The starting design is an antibody Fv set against a MIP18 family-like domain-containing protein, which it meets mainly through its VH loops.

Target sequence: MIEELSEENVRKILSVVKHPAIDRSLLDLGILKKITVEESRVIITLALPFSGIPKQIEDYLAHSVREPIKNLGYEVEVKTTVMNQEELQKFLAMEKEAWGI

Starting design: VH: QVQLVQSGAEVKKPGSSVKVSCKASGGGVSAYFIHWVRQAPGQGLEYLGYIIQIIGLDNYNEKFKGRVTITADKSTSTAYMELSSLRSEDTAVYYCAREGFWPGHEGEHYWGQGTMVTVSS VL: DVVMTQSPLSLPVTLGQPASISCRSSQSLVDKDGDNLLYWFQQRPGQSPRRLIYKASIRASGVPDRFSGSGSGTDFTLKISRVEAEDVGVYYCMQSLQEPNTFGQGTKLEIK

Modelled complex:
Amino acid sequence: MIEELSEENVRKILSVVKHPAIDRSLLDLGILKKITVEESRVIITLALPFSGIPKQIEDYLAHSVREPIKNLGYEVEVKTTVMNQEELQKFLAMEKEAWGI
Amino acid sequence: QVQLVQSGAEVKKPGSSVKVSCKASGGGVSAYFIHWVRQAPGQGLEYLGYIIQIIGLDNYNEKFKGRVTITADKSTSTAYMELSSLRSEDTAVYYCAREGFWPGHEGEHYWGQGTMVTVSS
Amino acid sequence: DVVMTQSPLSLPVTLGQPASISCRSSQSLVDKDGDNLLYWFQQRPGQSPRRLIYKASIRASGVPDRFSGSGSGTDFTLKISRVEAEDVGVYYCMQSLQEPNTFGQGTKLEIK
């Protein structure tokens, strides 16, 4: 049953999206940082552990969060930012634990 | 320390194909760029293409249009480069290289030992 | 394709003296983040290449600090502050901004 799109619903849909190399979700890693729902438009903010991640990887991550919401008929804008020090330390700990390859 | 071990030298006839393997001793191949580069005798380096298996992306130098195929097998930690319709000018040493880009791995750049492919009648 | 032009192609150097290798690209190598996507590789005689420098100026792990990279946009330089016998080989620049990656012609460094 499809409900009206809300920030909580978007977060739930995206909670299963996993990192391609780390056995953790983008939400758990802190990469999926912020979701804003405005009428028929969704703005998703990804926090990256550093600037200069290869374009191919940045594009892949953006696509992985855009497509599930776009397929529901909404306009999606994906923004990127860089993790602060606290966020980075949590990310690095999880990367060390859950590096999947 | 990671090692990339490539398959042995090959002698091929014009018009045939060759498939070179590149096995990683640690960390696998799927979460990295796996680059392929060749070097004809006495010549410089020439880029063939790359694969990033975990995101389903490969890319080829258009100079080799349709003759090069790059693949990877996650279960064996091995990448492959196949070159078809071989000509004498394809005689070269073929290298694989694994490049890391994740946090903590972005300094990783390892080359295989090279595979000599000789194309002659 | 982006054309990479190195100079000189042959570089005889006296042991202990500095060496400088130039690399010029046919278009800017600056990406959207402001990084110059330019590598330097070293190939010693009979060996596989190894990466010395990435992003124009960042020294790879295990590379001696006598190697340094500089430059921006289309003009790049690799410098060796004091050439040692082990530095003999061919040096290549490579760009990775625009696919396909392309190499310079190489610069052969020899001790005279």
């Amino acid at each position: 049953m499809i409900e009206e799109l809300s920030e909580e619903n978007v977060r739930k849909i995206l909670s299963v999206v996993k990192h391609p190399a780390i056995d953790r979700s983008l939400l758990d890693l802190g990469i999926l940082k912020k979701i804003t729902v405005e009428e028929s438009r969704v703005i998703i903010t990804l926090a990256l552990p550093f600037s200069g991640i290869p374009k191919q990887i940045e594009d892949y991550l953006a696509h992985s969060v855009r497509e599930p919401i776009k397929n529901l008929g909404y306009e999606v804008e994906v923004k990127t930012t860089v993790m602060n020090q606290e966020e980075l330390q949590k990310f690095l700990a999880m990367e060390k634990e859950a590096w999947g390859i | 320390q990671v090692q990339l071990v490539q398959s042995g030298a090959e002698v091929k006839k014009p018009g045939s194909s060759v498939k070179v393997s590149c096995k990683a001793s640690g960390g696998g191949v799927s979460a990295y760029f796996i680059h392929w580069v060749r070097q004809a005798p006495g010549q410089g380096l020439e880029y063939l293409g790359y694969i990033i298996q975990i995101i389903g992306l490969d890319n080829y130098n258009e100079k080799f249009k349709g003759r090069v195929t790059i693949t990877a097998d996650k279960s064996t930690s091995t990448a492959y480069m196949e070159l078809s319709s071989l000509r004498s000018e394809d005689t070269a040493v073929y290298y694989c290289a694994r490049e890391g880009f994740w946090p903590g791995h972005e300094g990783e750049h390892y080359w295989g030992q090279g595979t000599m492919v000789t194309v002659s009648s | 394709d982006v054309v990479m032009t190195q100079s000189p192609l042959s570089l005889p150097v006296t042991l202990g003296q500095p060496a400088s290798i130039s690399c010029r690209s046919s278009q800017s190598l600056v990406d959207k983040d402001g990084d110059n996507l330019l590598y330097w590789f070293q190939q010693r005689p009979g060996q596989s290449p190894r990466r010395l420098i990435y992003k124009a100026s960042i020294r790879a792990s295990g590379v001696p600090d006598r190697f340094s990279g500089s430059g921006s946009g289309t003009d790049f330089t690799l410098k060796i502050s004091r050439v040692e016998a082990e530095d003999v080989g061919v040096y290549y620049c490579m760009q990775s901004l625009q696919e396909p990656n392309t190499f310079g012609q190489g610069t052969k460094l020899e001790i005279k």

All structures and outcomes described here come from computational prediction and assessment of the interface, not from measurement. Numbering is sequential along each chain, and binder residues are marked VH or VL.

In CDR-H3, VH F101, W102 and P103 lie against a largely nonpolar target surface that includes F50, P54, I57, F91 and W99. VH F33 and CDR-H2 gather around target Q56, which forms a hydrogen bond with VH Y50. VL K32 adds a salt bridge to target E58.

## VH P103N

The VH P103N mutant ranks higher than the starting design and becomes the baseline. Proline at this CDR-H3 position touches target P49, F50 and F91, whereas the more flexible, polar asparagine keeps only F50. The contacts alone do not explain the gain.

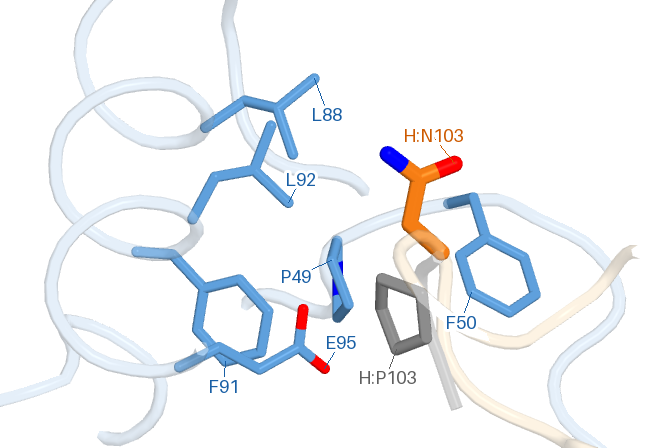
VH P103N near target P49, F50 and F91, with the old side chain gray, the new one orange and target residues blue. Throughout, dashed lines are the polar contacts of just the one model drawn; the description keeps to bonds found in a majority of the models.

## VH I55Y, N103V and H105V

Together, VH I55Y, N103V and H105V are strongly disfavored by the calculation. In CDR-H2, the tyrosine trades target Q56 for I57, and VH I52 also loses Q56. In CDR-H3, VH V103 adds target P49 and L92, while position 105 stays out of steady contact. Tyrosine's bulk may disturb the packing around target Q56, but its effect is not isolated.

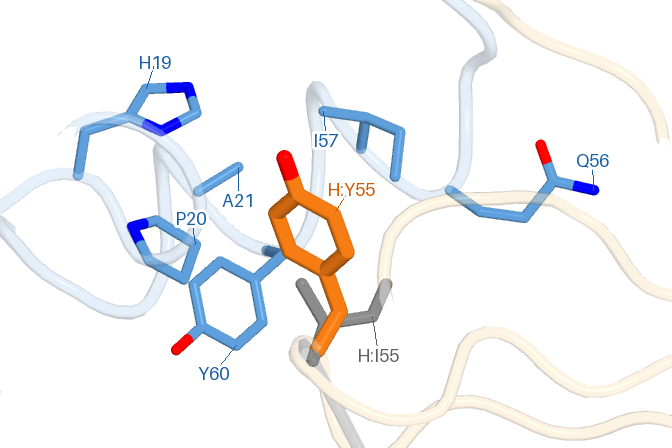
VH I55Y beside target P20, Q56, I57 and Y60.

## VH W102M

Predicted affinity decreases with VH W102M. The CDR-H3 tryptophan hydrogen-bonds to target H19 and nestles among P49, I53, I57, L61, F91 and W99. Methionine reaches only target H19, A21 and I22, suggesting that a slender chain cannot fill the space of the broad indole ring. A new hydrogen bond from VH N103 to target E95 does not make up the difference.

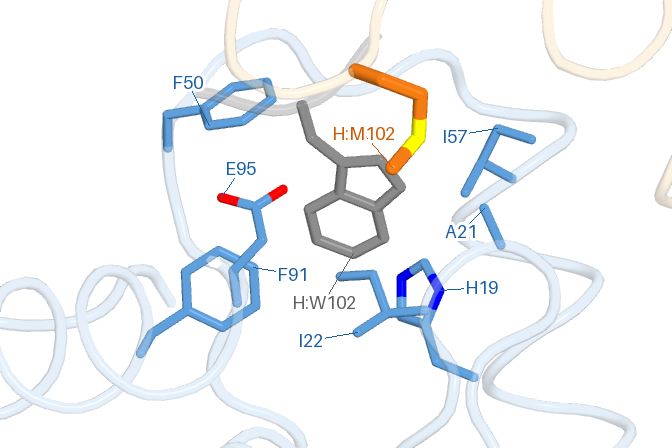
VH W102M among target H19, A21, I22, I57 and F91.

## VH I54V, N103K and G104D

The combination of VH I54V, N103K and G104D is predicted to stabilize the complex, and all three enter the baseline. Valine preserves the CDR-H2 contact with target P20. In CDR-H3, lysine rests on target W99 where asparagine touched F50, and aspartate, like glycine, has no steady partner. Lysine's long, cationic side chain can suit an aromatic ring, although the credit belongs to the set.

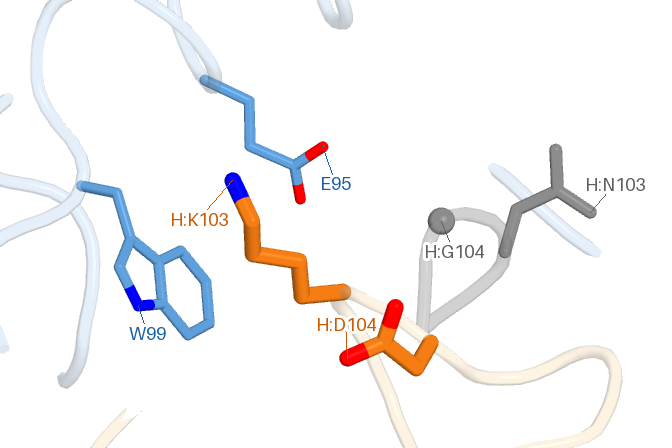
VH N103K and G104D near target E95 and W99, with the old binder laid onto the new pose.

## VH G27L, I55V and W102L

The mutant carrying VH G27L, I55V and W102L ranks far lower. VH L102 touches only target I22 and W99, abandoning most of the tryptophan's hydrophobic site. VH V55 loses target Q56 and I57, and VH A31 loses W99. Position 27 in CDR-H1 makes no lasting contact either way. Reduced packing by the smaller side chains is a plausible cause, though their shares cannot be separated.

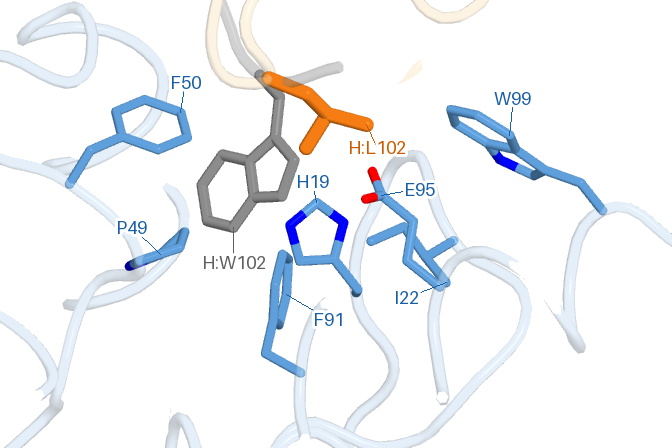
VH W102L among target H19, I22, P49, F91 and W99.

## VH W102M beside K103 and D104

On the updated baseline, the predicted effect of VH W102M is again negative. Methionine retains target H19 and W99 and picks up I22, but gives up I31, P49, I53, I57, L61 and F91. The preference for tryptophan thus holds with different neighbors in the loop.

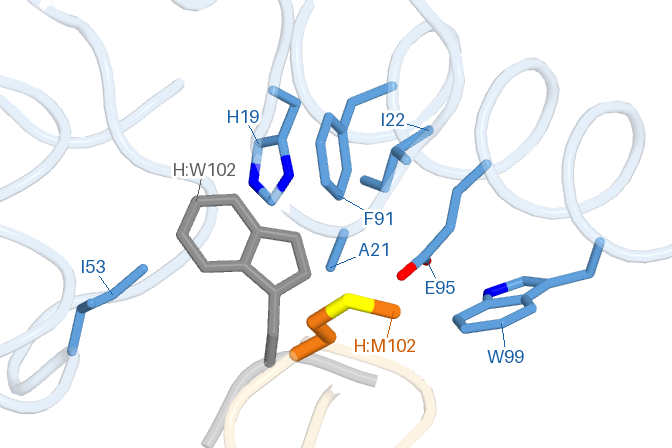
VH W102M with target H19, I22, I53, F91 and W99.

## VH S30G and F101V with VL D35S

Combining VH S30G and F101V with VL D35S is predicted to destabilize the complex. The CDR-H1 and CDR-L1 replacements remove glancing contacts with target I101 and G52, respectively. In CDR-H3, valine still meets target P54 and I57, but offers less surface than phenylalanine, which may contribute. The decline comes even though VH Y32 gains target W99 and VL D33 no longer sits near the like charge of target E58.

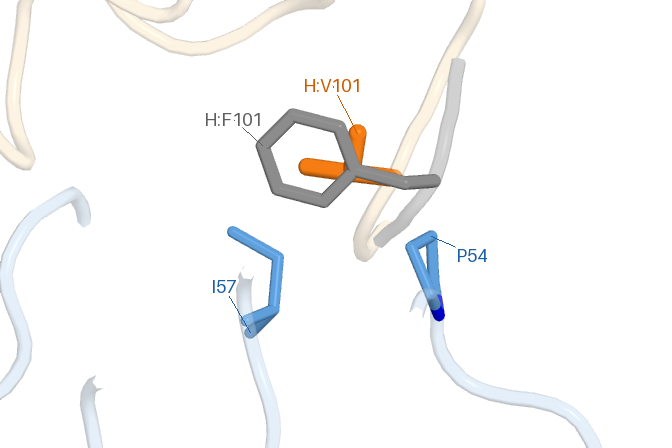
VH F101V against target P54 and I57.

## VH F33W

The calculation favors VH F33W, which joins the baseline. The larger CDR-H1 ring keeps target P54 and Q56 and extends to I57. Its neighbors adjust: VH F101 leaves target P54 and gains H19 and P20, VH Y32 gains target W99, and VH I52 loses target Q56 and I57. Tryptophan appears to cover the start of this target helix more fully, freeing VH F101 to pack elsewhere.

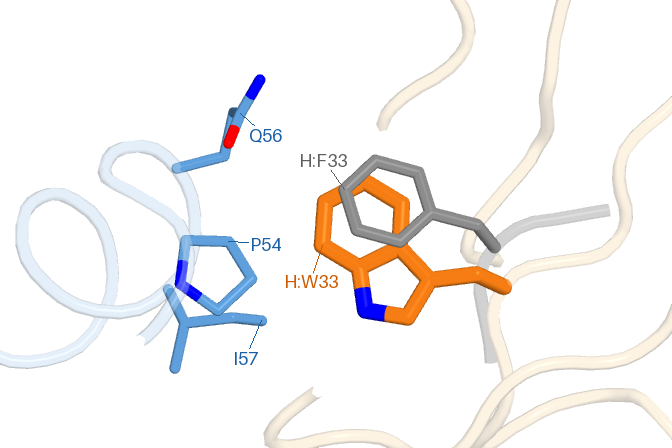
VH F33W against target P54, Q56 and I57.

## VH W33I

With VH W33I, predicted affinity decreases sharply. Isoleucine holds target P54 but not Q56 or I57, and the pose shifts. VH F101 returns from target H19 and P20 to P54, while VH Y32 loses its hydrogen bond to target W99. The results for tryptophan, phenylalanine and isoleucine suggest that this site rewards a broad aromatic face.

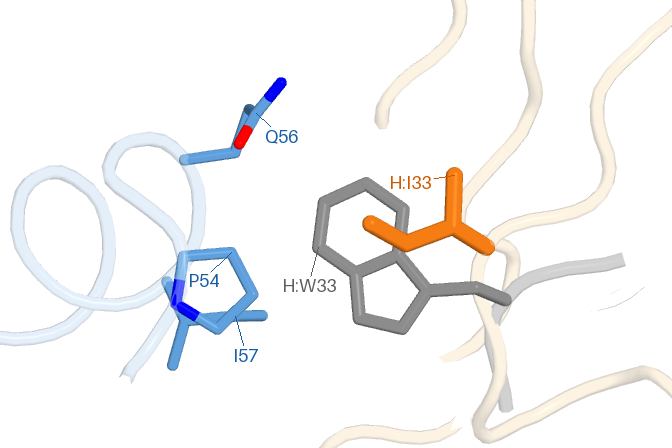
VH W33I against target P54, Q56 and I57.

## VH D104F

VH D104F leaves the ranking about the same and is not kept. In the current baseline, this CDR-H3 aspartate touches target F50. Phenylalanine instead meets target G52, which VL K55 ceases to pack against, so the ring seems merely to exchange contacts.

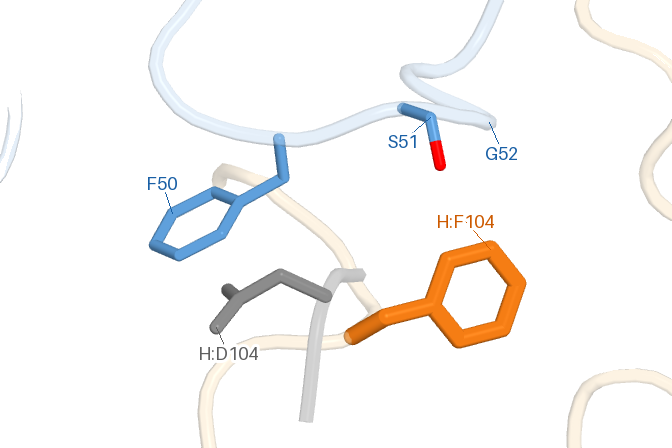
VH D104F beside target F50, S51 and G52.

## VH D104P

The predicted effect of VH D104P is roughly neutral, and the aspartate stays. Proline loses target F50 without finding another partner, and packing of VL D35 on target S51 and VL K55 on target G52 also lapses. These contacts apparently contribute little.

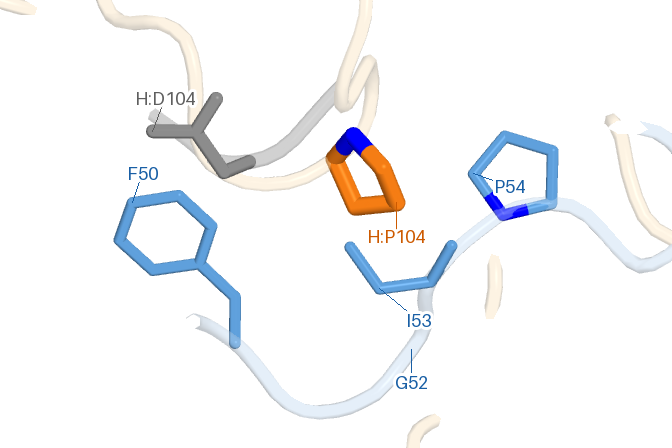
VH D104P beside target F50, G52, I53 and P54.

## VH Y50R, F101L and D104R

Introducing VH Y50R, F101L and D104R gives a mutant that ranks far below the baseline. The original residues supply, respectively, a CDR-H2 hydrogen bond to target Q56, aromatic packing against H19, P20, I57 and W99, and contact with F50. The mutant cannot be placed reliably on the target, so its contacts are unknown and no single replacement can be blamed.

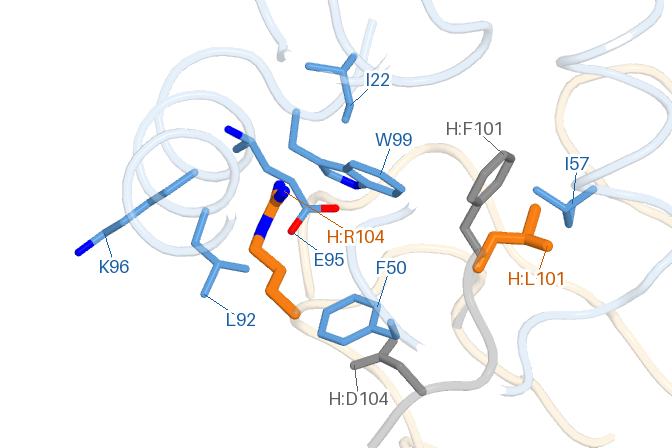
VH F101L and D104R near target F50, I57 and W99, with the mutant laid onto the earlier design's pose.

## VH I55L and L57T with VL K32R

VH I55L and L57T, together with VL K32R, are disfavored by the calculation. In CDR-H2, leucine keeps the isoleucine's partners and adds target I57, while threonine only grazes target Q56. In CDR-L1, arginine preserves the salt bridge to target E58 but hydrogen-bonds to the backbone of I53 instead of to T80. Thinner packing at VH position 57 may matter, but the contacts give no clear explanation.

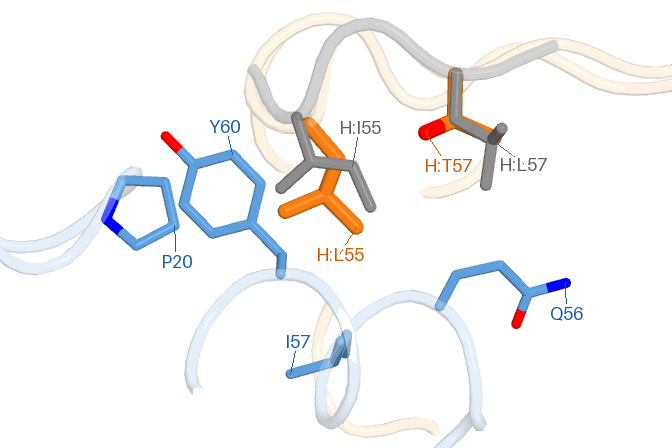
VH I55L and L57T beside target P20, Q56, I57 and Y60.

## VH S30I

Predicted affinity is essentially unchanged by VH S30I, so the baseline keeps serine. Isoleucine in CDR-H1 leans on target I101, which serine only brushes. That residue ends the modelled target chain and may be too exposed to reward extra packing.

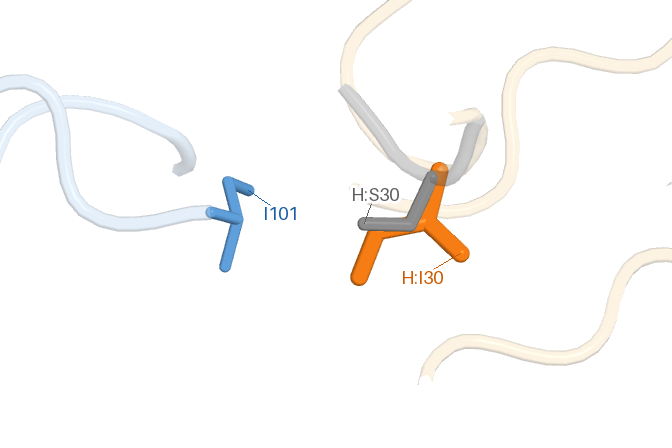
VH S30I next to target I101.

## VH W102I

VH W102I has a strongly negative predicted effect. The baseline tryptophan sits among target H19, I31, P49, F50, I53, I57, L61 and F91 and hydrogen-bonds to E95, whereas the mutant yields no trustworthy arrangement of the complex. As with methionine, hydrophobicity seems insufficient without the indole's size and hydrogen-bond donor.

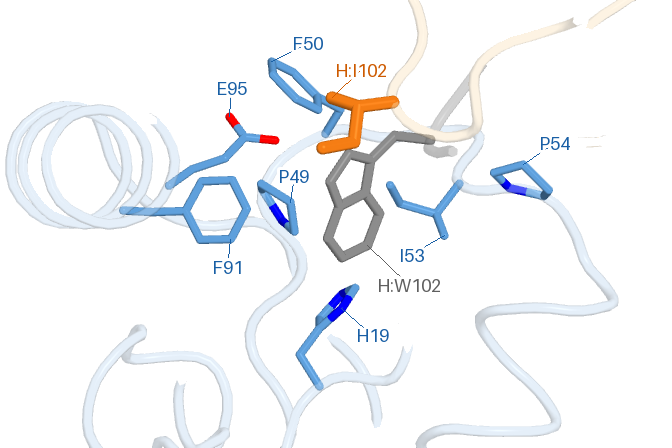
VH W102I among target H19, P49, F50, I53, F91 and E95.

## VH F101W

VH F101W is predicted to destabilize the complex greatly. Phenylalanine contacts target H19, P20, I57 and W99, while tryptophan keeps only I57 and turns to A21 and P54. VH W33 loses target I57, and VH Y32 loses its hold on target W99, although VH K103 gains that residue. The larger ring probably fits poorly here and displaces its neighbors.

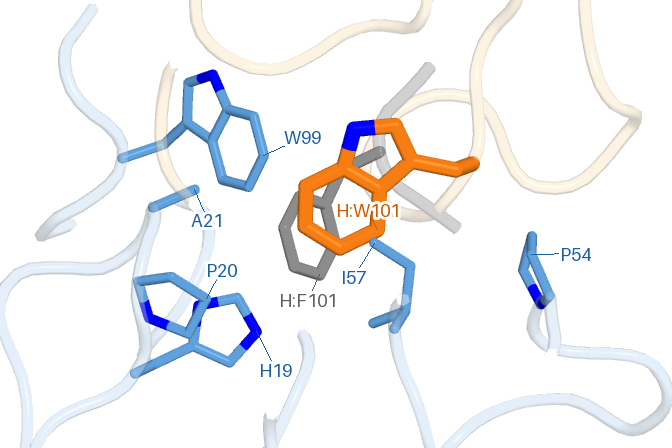
VH F101W among target H19, P20, A21, P54, I57 and W99.

## What the predictions favor

The best design carries VH F33W, I54V, P103K and G104D. It ranks far higher than the start, and its interface is predicted with confidence.

Final design: VH: QVQLVQSGAEVKKPGSSVKVSCKASGGGVSAYWIHWVRQAPGQGLEYLGYIIQVIGLDNYNEKFKGRVTITADKSTSTAYMELSSLRSEDTAVYYCAREGFWKDHEGEHYWGQGTMVTVSS VL: DVVMTQSPLSLPVTLGQPASISCRSSQSLVDKDGDNLLYWFQQRPGQSPRRLIYKASIRASGVPDRFSGSGSGTDFTLKISRVEAEDVGVYYCMQSLQEPNTFGQGTKLEIK

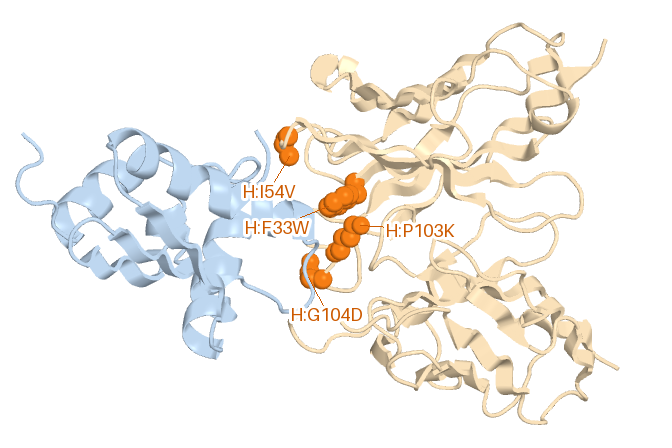
The whole final complex, with the target pale blue, the binder pale orange and side chains that differ from the start as orange spheres.

The predictions favor an aromatic core with each ring matched to its site. VH position 102 calls for tryptophan, which fills the hydrophobic region around target I53, I57, L61 and F91 and donates a hydrogen bond. VH position 33 also does best with tryptophan, covering target P54, Q56 and I57. VH position 101 prefers phenylalanine against target H19, P20, I57 and W99.

Around this core, the best design keeps VH Y50, I55 and L57 at target Q56, VH V54 at target P20, a lysine at VH position 103, and cationic VL K32 opposite target E58. Support for these choices is less direct, since it comes from combined replacements. VH positions 30 and 104 tolerate the single replacements tried, but gain nothing from added hydrophobic bulk. The changes to avoid, on these predictions, are aliphatic side chains in place of the core rings and enlargement of VH F101 to tryptophan.